# A nanobody against a DUF4166 domain-containing protein from Rubripirellula

The binder covered a surface of strands and loops where exposed aromatic side chains lay near several basic ones. This surface belonged to a DUF4166 domain-containing protein from Rubripirellula, and the sequence used may be a single domain of it. Every structure described here, and every gain, loss or lack of change, was estimated by computation rather than measured.

Target sequence: MSKNPFSPSLLIADEKGVCGDVRLVRSSFLFRVIDLGLPLPCRLTYSGWWFLQRVWIDDRKVWSTVSWLALARRIEFPLPADLDERRRTIRIEIDFRPGLMIRRFRVWVGEELALDQIS

Starting nanobody: EVQLVESGGGLVQPGGSLRLSCAASGFTFDNYVDSWVRQAPGKGLEWVSYIISRSGTTNYADSVKGRFTISRDNSKNTLYLQMNSLRAEDTASYYCARAPIDEPEEPVWGQGTLVTVSS

Residues are numbered sequentially along each chain, without an antibody numbering scheme. In the starting model, the nanobody's framework, CDR1 and CDR2 lay against the target's aromatic loop residues, including F6, F29, W49, W50 and W68. CDR3 reached across strands bearing the target's R26, R54, W56 and K61. Each candidate was made from the running best and compared with it.

1. The CDR3 substitutions I101→Y, D102→R and E103→T were together predicted to diminish binding. The binder's D102 had formed a salt bridge with target K61, whereas arginine made only a backbone hydrogen bond to target W56. Position 101 kept its backbone bond to target R54, but the binder's P100 lost its own. Placing a positive charge near a lysine was a plausible cost, though it was not tested separately.

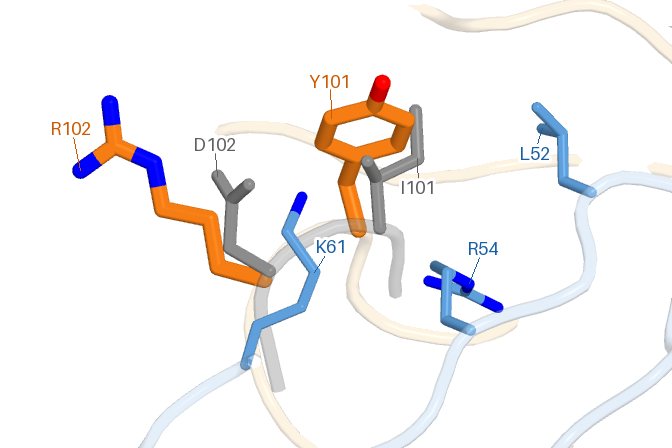
I101→Y and D102→R near target L52, R54 and K61, with old side chains in gray, new ones in orange and target residues in blue. These views use one predicted model apiece and draw its polar contacts as dashes; the discussion ignores those that don't recur across predictions.

2. A candidate with Y50→K in CDR2 and P100→T and P104→M in CDR3 underperformed in silico. The binder's Y50 had rested against target W50 and W68. Lysine hydrogen-bonded to their backbones and lay against target W50 and F51, while both proline replacements kept the earlier contacts. However, the salt bridge from binder D102 to target K61 disappeared, perhaps because removing the prolines loosened the loop.

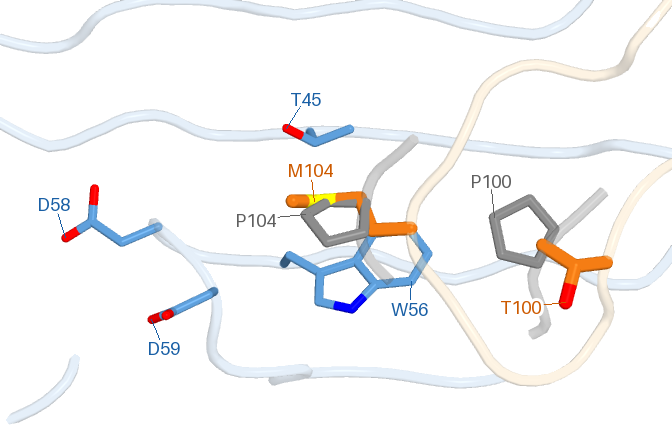
P104→M and P100→T, shown with target T45, W56, D58 and D59.

3. With V33→I in CDR1 and I101→Y and P107→Y in CDR3, the nanobody was predicted to bind far worse. It could not be placed on the target with confidence, so its new contacts were unknown. The binder's P107 had sat against target W49, where a much larger tyrosine may not have fitted, but the three substitutions could not be judged apart.

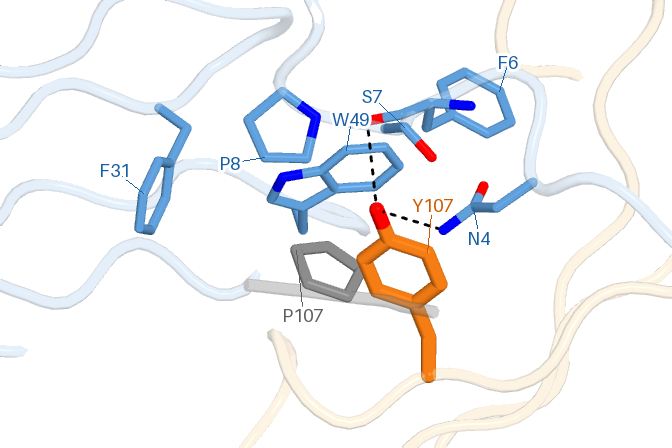
P107→Y among target N4, F6, S7, P8, F31 and W49.

4. Combining Y50→M in CDR2 with I101→L and P104→L in CDR3 was predicted to diminish binding sharply. No reliable complex emerged. The candidate had given up both the tyrosine ring against target W50 and W68 and the proline ring against target T45 and W56. The replacements were hydrophobic but more flexible, which suggested that hydrophobicity alone was not enough.

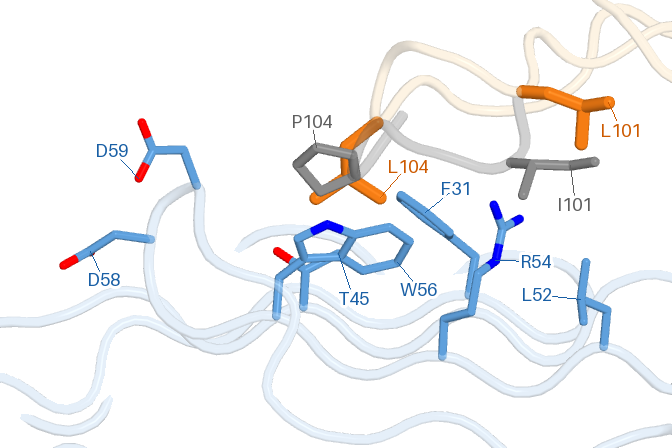
P104→L and I101→L, with target F31, T45, L52, R54, W56, D58 and D59.

5. The next candidate carried Y50→K and I52→G in CDR2 and P107→A in CDR3, and it underperformed by a wide margin in silico. Its binding mode was unresolved. All three original side chains had leaned on target tryptophans: Y50 on W50 and W68, I52 on W68, and P107 on W49. Removing so much nonpolar surface at once may have been the problem.

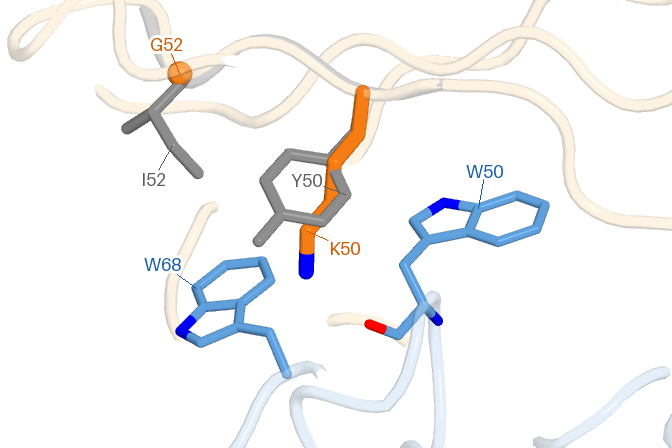
Y50→K and I52→G beside target W50 and W68, with the variant laid onto the earlier design's pose.

6. The single CDR3 substitution E106→Y was predicted to make binding much worse. The glutamate had formed a salt bridge with target R26, hydrogen-bonded to target S28 and rested against target F31. With tyrosine, the model no longer settled on a credible arrangement. A bulky, neutral ring could not supply the charge pairing, and the loss belonged to this position alone.

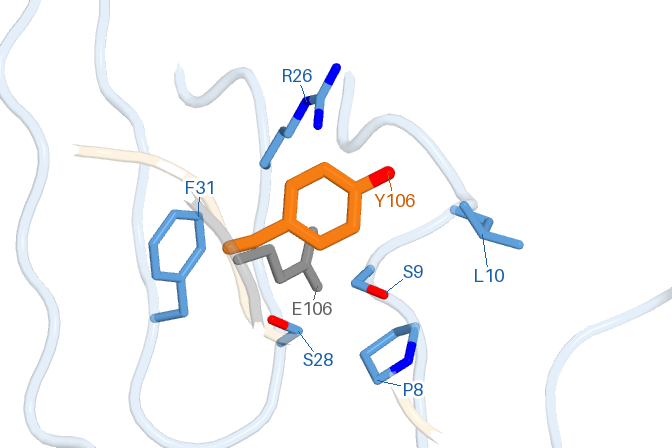
E106→Y near target P8, S9, L10, R26, S28 and F31.

7. Y50→I in CDR2, with A97→M and E106→W in CDR3, also underperformed heavily in silico. There was no dependable structure to inspect. Like tyrosine, tryptophan at position 106 offered no negative charge to target R26, which could have sufficed to explain the result. Enlarging the binder's A97 beside target W49 and removing the ring of its Y50 may have added to the cost.

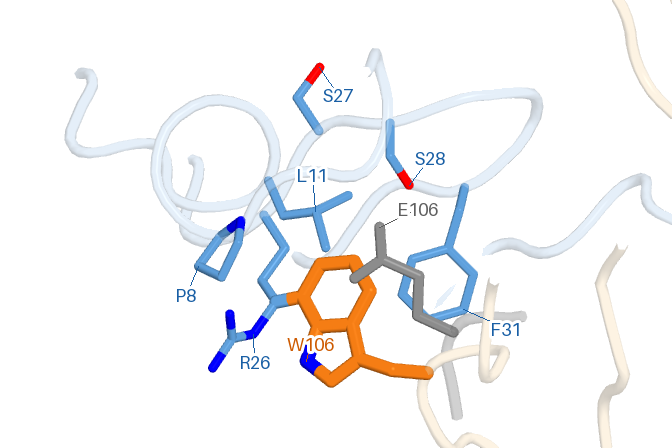
E106→W, shown with target P8, L11, R26, S27, S28 and F31.

8. On its own, I52→T in CDR2 left predicted binding about the same. Isoleucine had lain against target W68, whereas the smaller, more polar threonine made no lasting contact. That piece of packing therefore seemed to contribute little, and the starting design remained the running best.

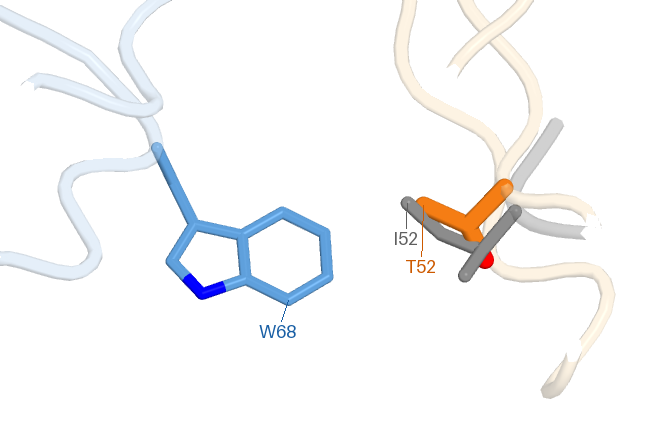
I52→T next to target W68.

9. A candidate bearing V33→M in CDR1 and P100→D and D102→Y in CDR3 was predicted to bind worse. Valine had only grazed target W50, and methionine made fuller contact with target W50 and L52. Position 100, however, lost its backbone hydrogen bond to target R54, and tyrosine at 102 gave up the salt bridge with target K61 for glancing contacts. The polar losses probably outweighed the added packing.

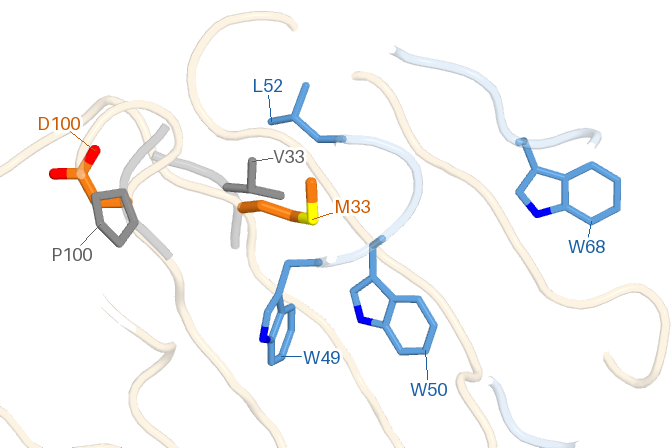
V33→M and P100→D, with target W49, W50, L52 and W68.

10. T57→S in CDR2 made no appreciable difference in silico. Neither threonine nor serine engaged the target consistently, so trimming a methyl group here had little to disturb. The binder's P107 picked up a contact with target F31, but the substitution was not carried forward.

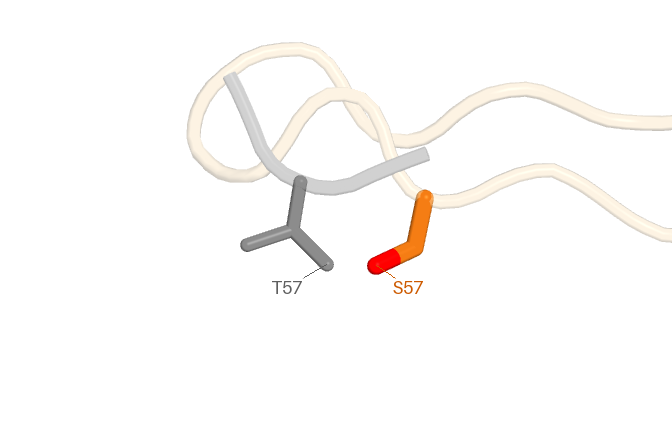
T57→S, with no target residue close enough to be drawn.

11. Three CDR3 substitutions, R98→Y, P104→A and E106→D, were predicted to diminish binding greatly. The position of the nanobody became uncertain. Its R98 had made no steady contact, while its P104 had lain against target T45 and W56. Aspartate kept the charge at 106 on a shorter side chain, which may have reached target R26 and S28 less well, although the other substitutions could equally have been responsible.

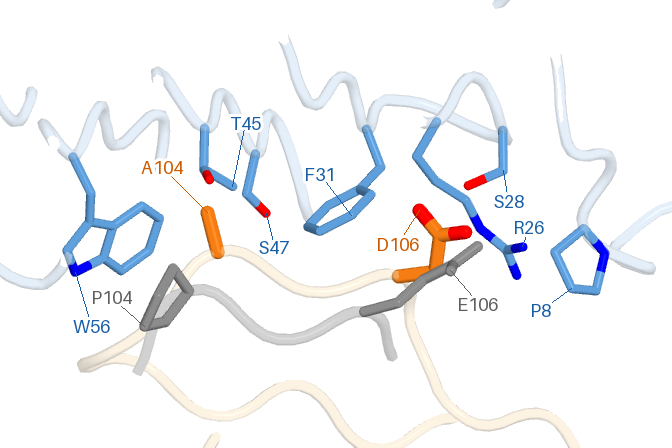
E106→D and P104→A near target P8, R26, S28, F31, T45, S47 and W56, with the variant laid onto the earlier design's pose.

12. When Y50→N in CDR2 was joined by P104→V and E106→P in CDR3, the candidate was predicted to bind far worse. Modelling produced no trustworthy complex. Proline at 106 removed the carboxylate that had paired with target R26 and would also have constrained the backbone. Asparagine at 50 offered much less surface than tyrosine to target W50 and W68.

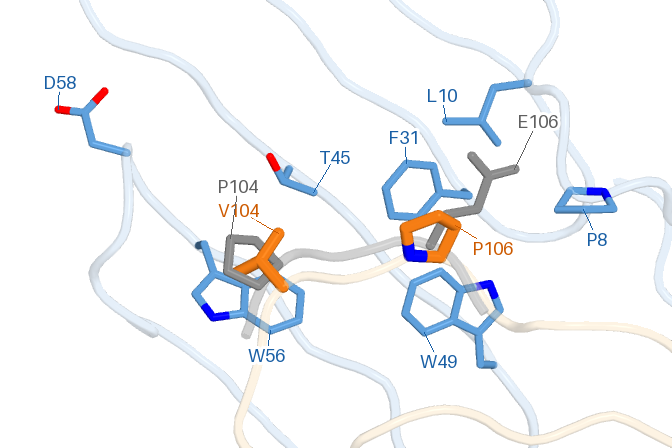
P104→V and E106→P, shown with target P8, L10, F31, T45, W49, W56 and D58.

13. Tested alone, I101→L in CDR3 performed about as well as the running best in silico. The backbone hydrogen bond to target R54 gave way to light contacts with target L52, R54, W56 and K61. The position evidently tolerated either isomer, which suggested that the large loss in candidate 4 had involved its other substitutions. Isoleucine was retained.

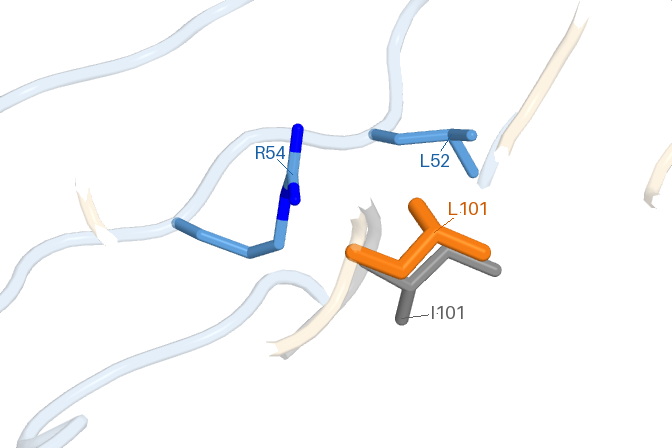
I101→L beside target L52 and R54.

14. A candidate with V33→I and S35→G in CDR1 and I52→L in CDR2 outperformed the running best in silico. Where valine had just brushed target W50, isoleucine packed against target W50 and L52. Glycine gave up the serine's hydrogen bond and most of its contact with target W50, and the new leucine did not steadily touch the target. The binder's E106 also gained contact with target P8. More bulk at 33 and less at 35 may have seated the tryptophan better, but no substitution could be credited individually. All three were carried forward.

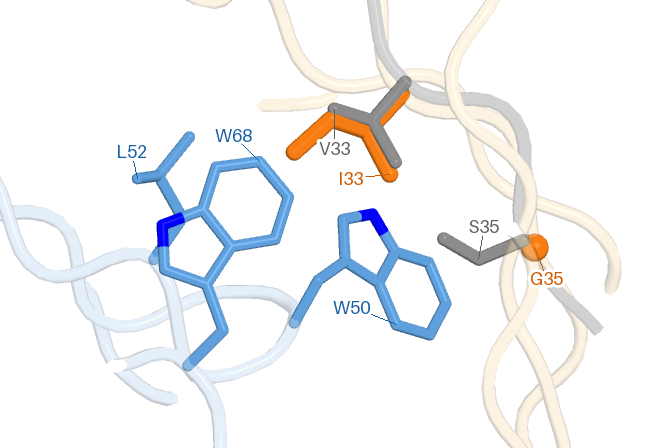
V33→I and S35→G, with target W50, L52 and W68.

15. In the new running best, E106→Q in CDR3 was predicted to diminish binding. Glutamine, nearly the same size as glutamate but uncharged, stayed against target F31. It lost the salt bridge with target R26, the hydrogen bond to target S28 and the contact with target P8. Elsewhere, the binder's Y50 left target W68 and its Y95 gained a hydrogen bond to the backbone of target K3. So conservative a change pointed to the charge itself as important.

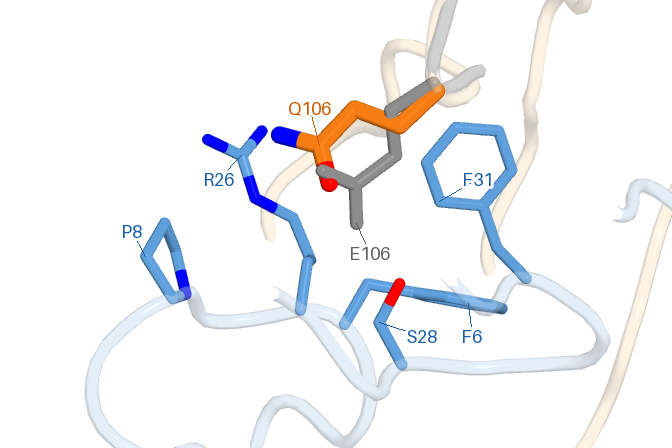
E106→Q near target F6, P8, R26, S28 and F31.

16. The lone CDR3 substitution E103→W underperformed in silico. Both glutamate and tryptophan merely skimmed target W56, so the large ring gained no useful packing, and the binder's E106 lost its contact with target P8. These small differences did not clearly explain the outcome.

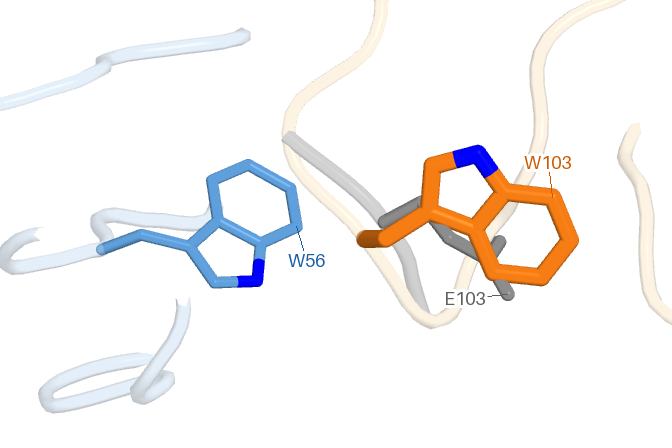
E103→W next to target W56.

17. With D102→Y, E103→N and E106→D in CDR3, the nanobody was predicted to bind much worse. Tyrosine kept the backbone hydrogen bond from position 102 to target W56 but lost the salt bridge with target K61, and position 103 remained at the fringe of target W56. Aspartate at 106 still paired with target R26 and touched target F31, yet no longer reached target S28 or P8. One shortened acid apparently could not stand in for the loop's original run of negative charge.

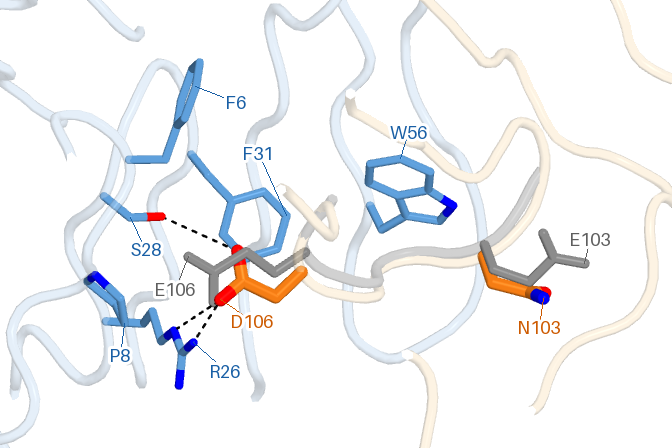
E106→D and E103→N, shown with target F6, P8, R26, S28, F31 and W56.

18. L52→Y in CDR2, together with D102→N and P107→L in CDR3, underperformed severely in silico. The candidate had no well-defined placement on the target. Asparagine removed the charge that had paired with target K61, and leucine replaced a compact proline lying against target F31 and W49. Either could have been costly, as could the added bulk at binder position 52.

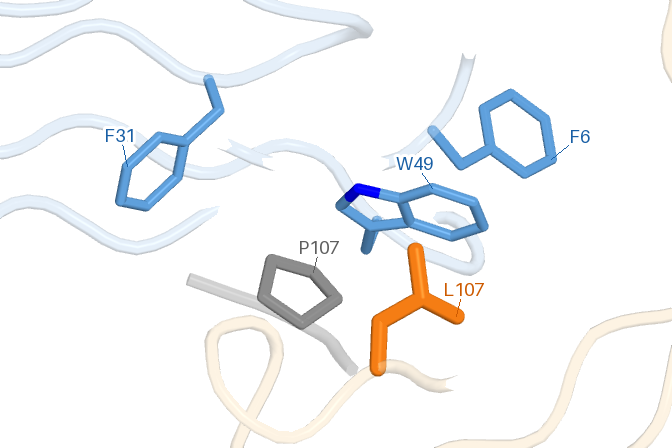
P107→L among target F6, F31 and W49.

19. The CDR3 substitution A99→G was predicted to boost binding, and it was kept. Alanine had lightly touched target W49 and W50, whereas glycine made no persistent contact. The binder's L45 also lost contact with target P5, and its E106 with target P8. The contacts thus did not explain the gain, though glycine may have relieved crowding or let the loop adopt a more comfortable shape.

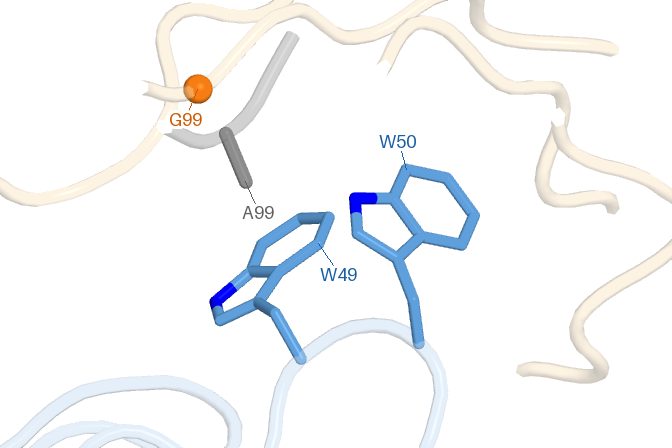
A99→G beside target W49 and W50.

The best design overall was candidate 19, which carried V33→I, S35→G, I52→L and A99→G. It was predicted to bind far better than the starting nanobody, although its modelled interface was only moderately confident.

Final nanobody: EVQLVESGGGLVQPGGSLRLSCAASGFTFDNYIDGWVRQAPGKGLEWVSYILSRSGTTNYADSVKGRFTISRDNSKNTLYLQMNSLRAEDTASYYCARGPIDEPEEPVWGQGTLVTVSS

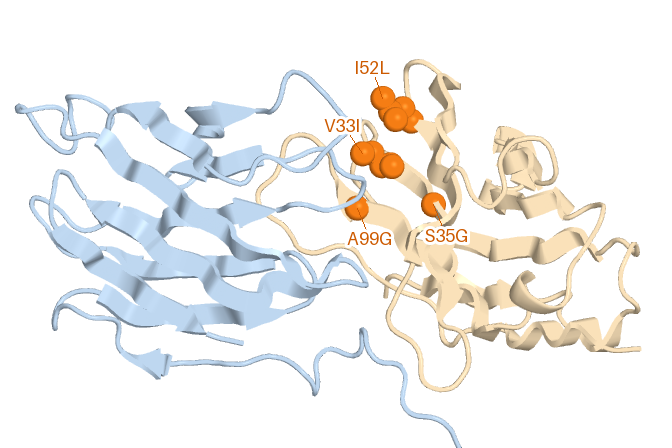
The whole final complex, with the target in pale blue, the binder in pale orange and the side chains that differ from the start as orange spheres.

For this target, the predictions favored an acidic CDR3 across the basic strands. The clearest requirement was glutamate at binder position 106, with the charge and reach to engage target R26 and S28. Tyrosine and glutamine each fared worse there without any other change. Aspartate at 102, paired with target K61, also appeared valuable, though it was only replaced in combinations. The binder's P100, I101 and D102 held the strands through backbone hydrogen bonds to target R54 and W56, while its P104 and P107 fitted against target W56 and W49.

Around the target's aromatic loops, the predictions favored close nonpolar packing. In the final model, the binder's I33, V37, Y50 and A97 surrounded target W50, and its Y50 and L52 met target W68. The framework residues L45, W47, Y95 and W109, which were never varied, covered target P5, F6, F29, W49 and F51. Glycine was favored at binder position 99, and at 35 as part of a set with I33 and L52, while positions 52, 57 and 101 tolerated modest changes. The changes to avoid were removing the CDR3 acids and putting tryptophan at 103. Replacing the binder's Y50 or its CDR3 prolines also looked unwise, with the caution that those substitutions were never tested alone.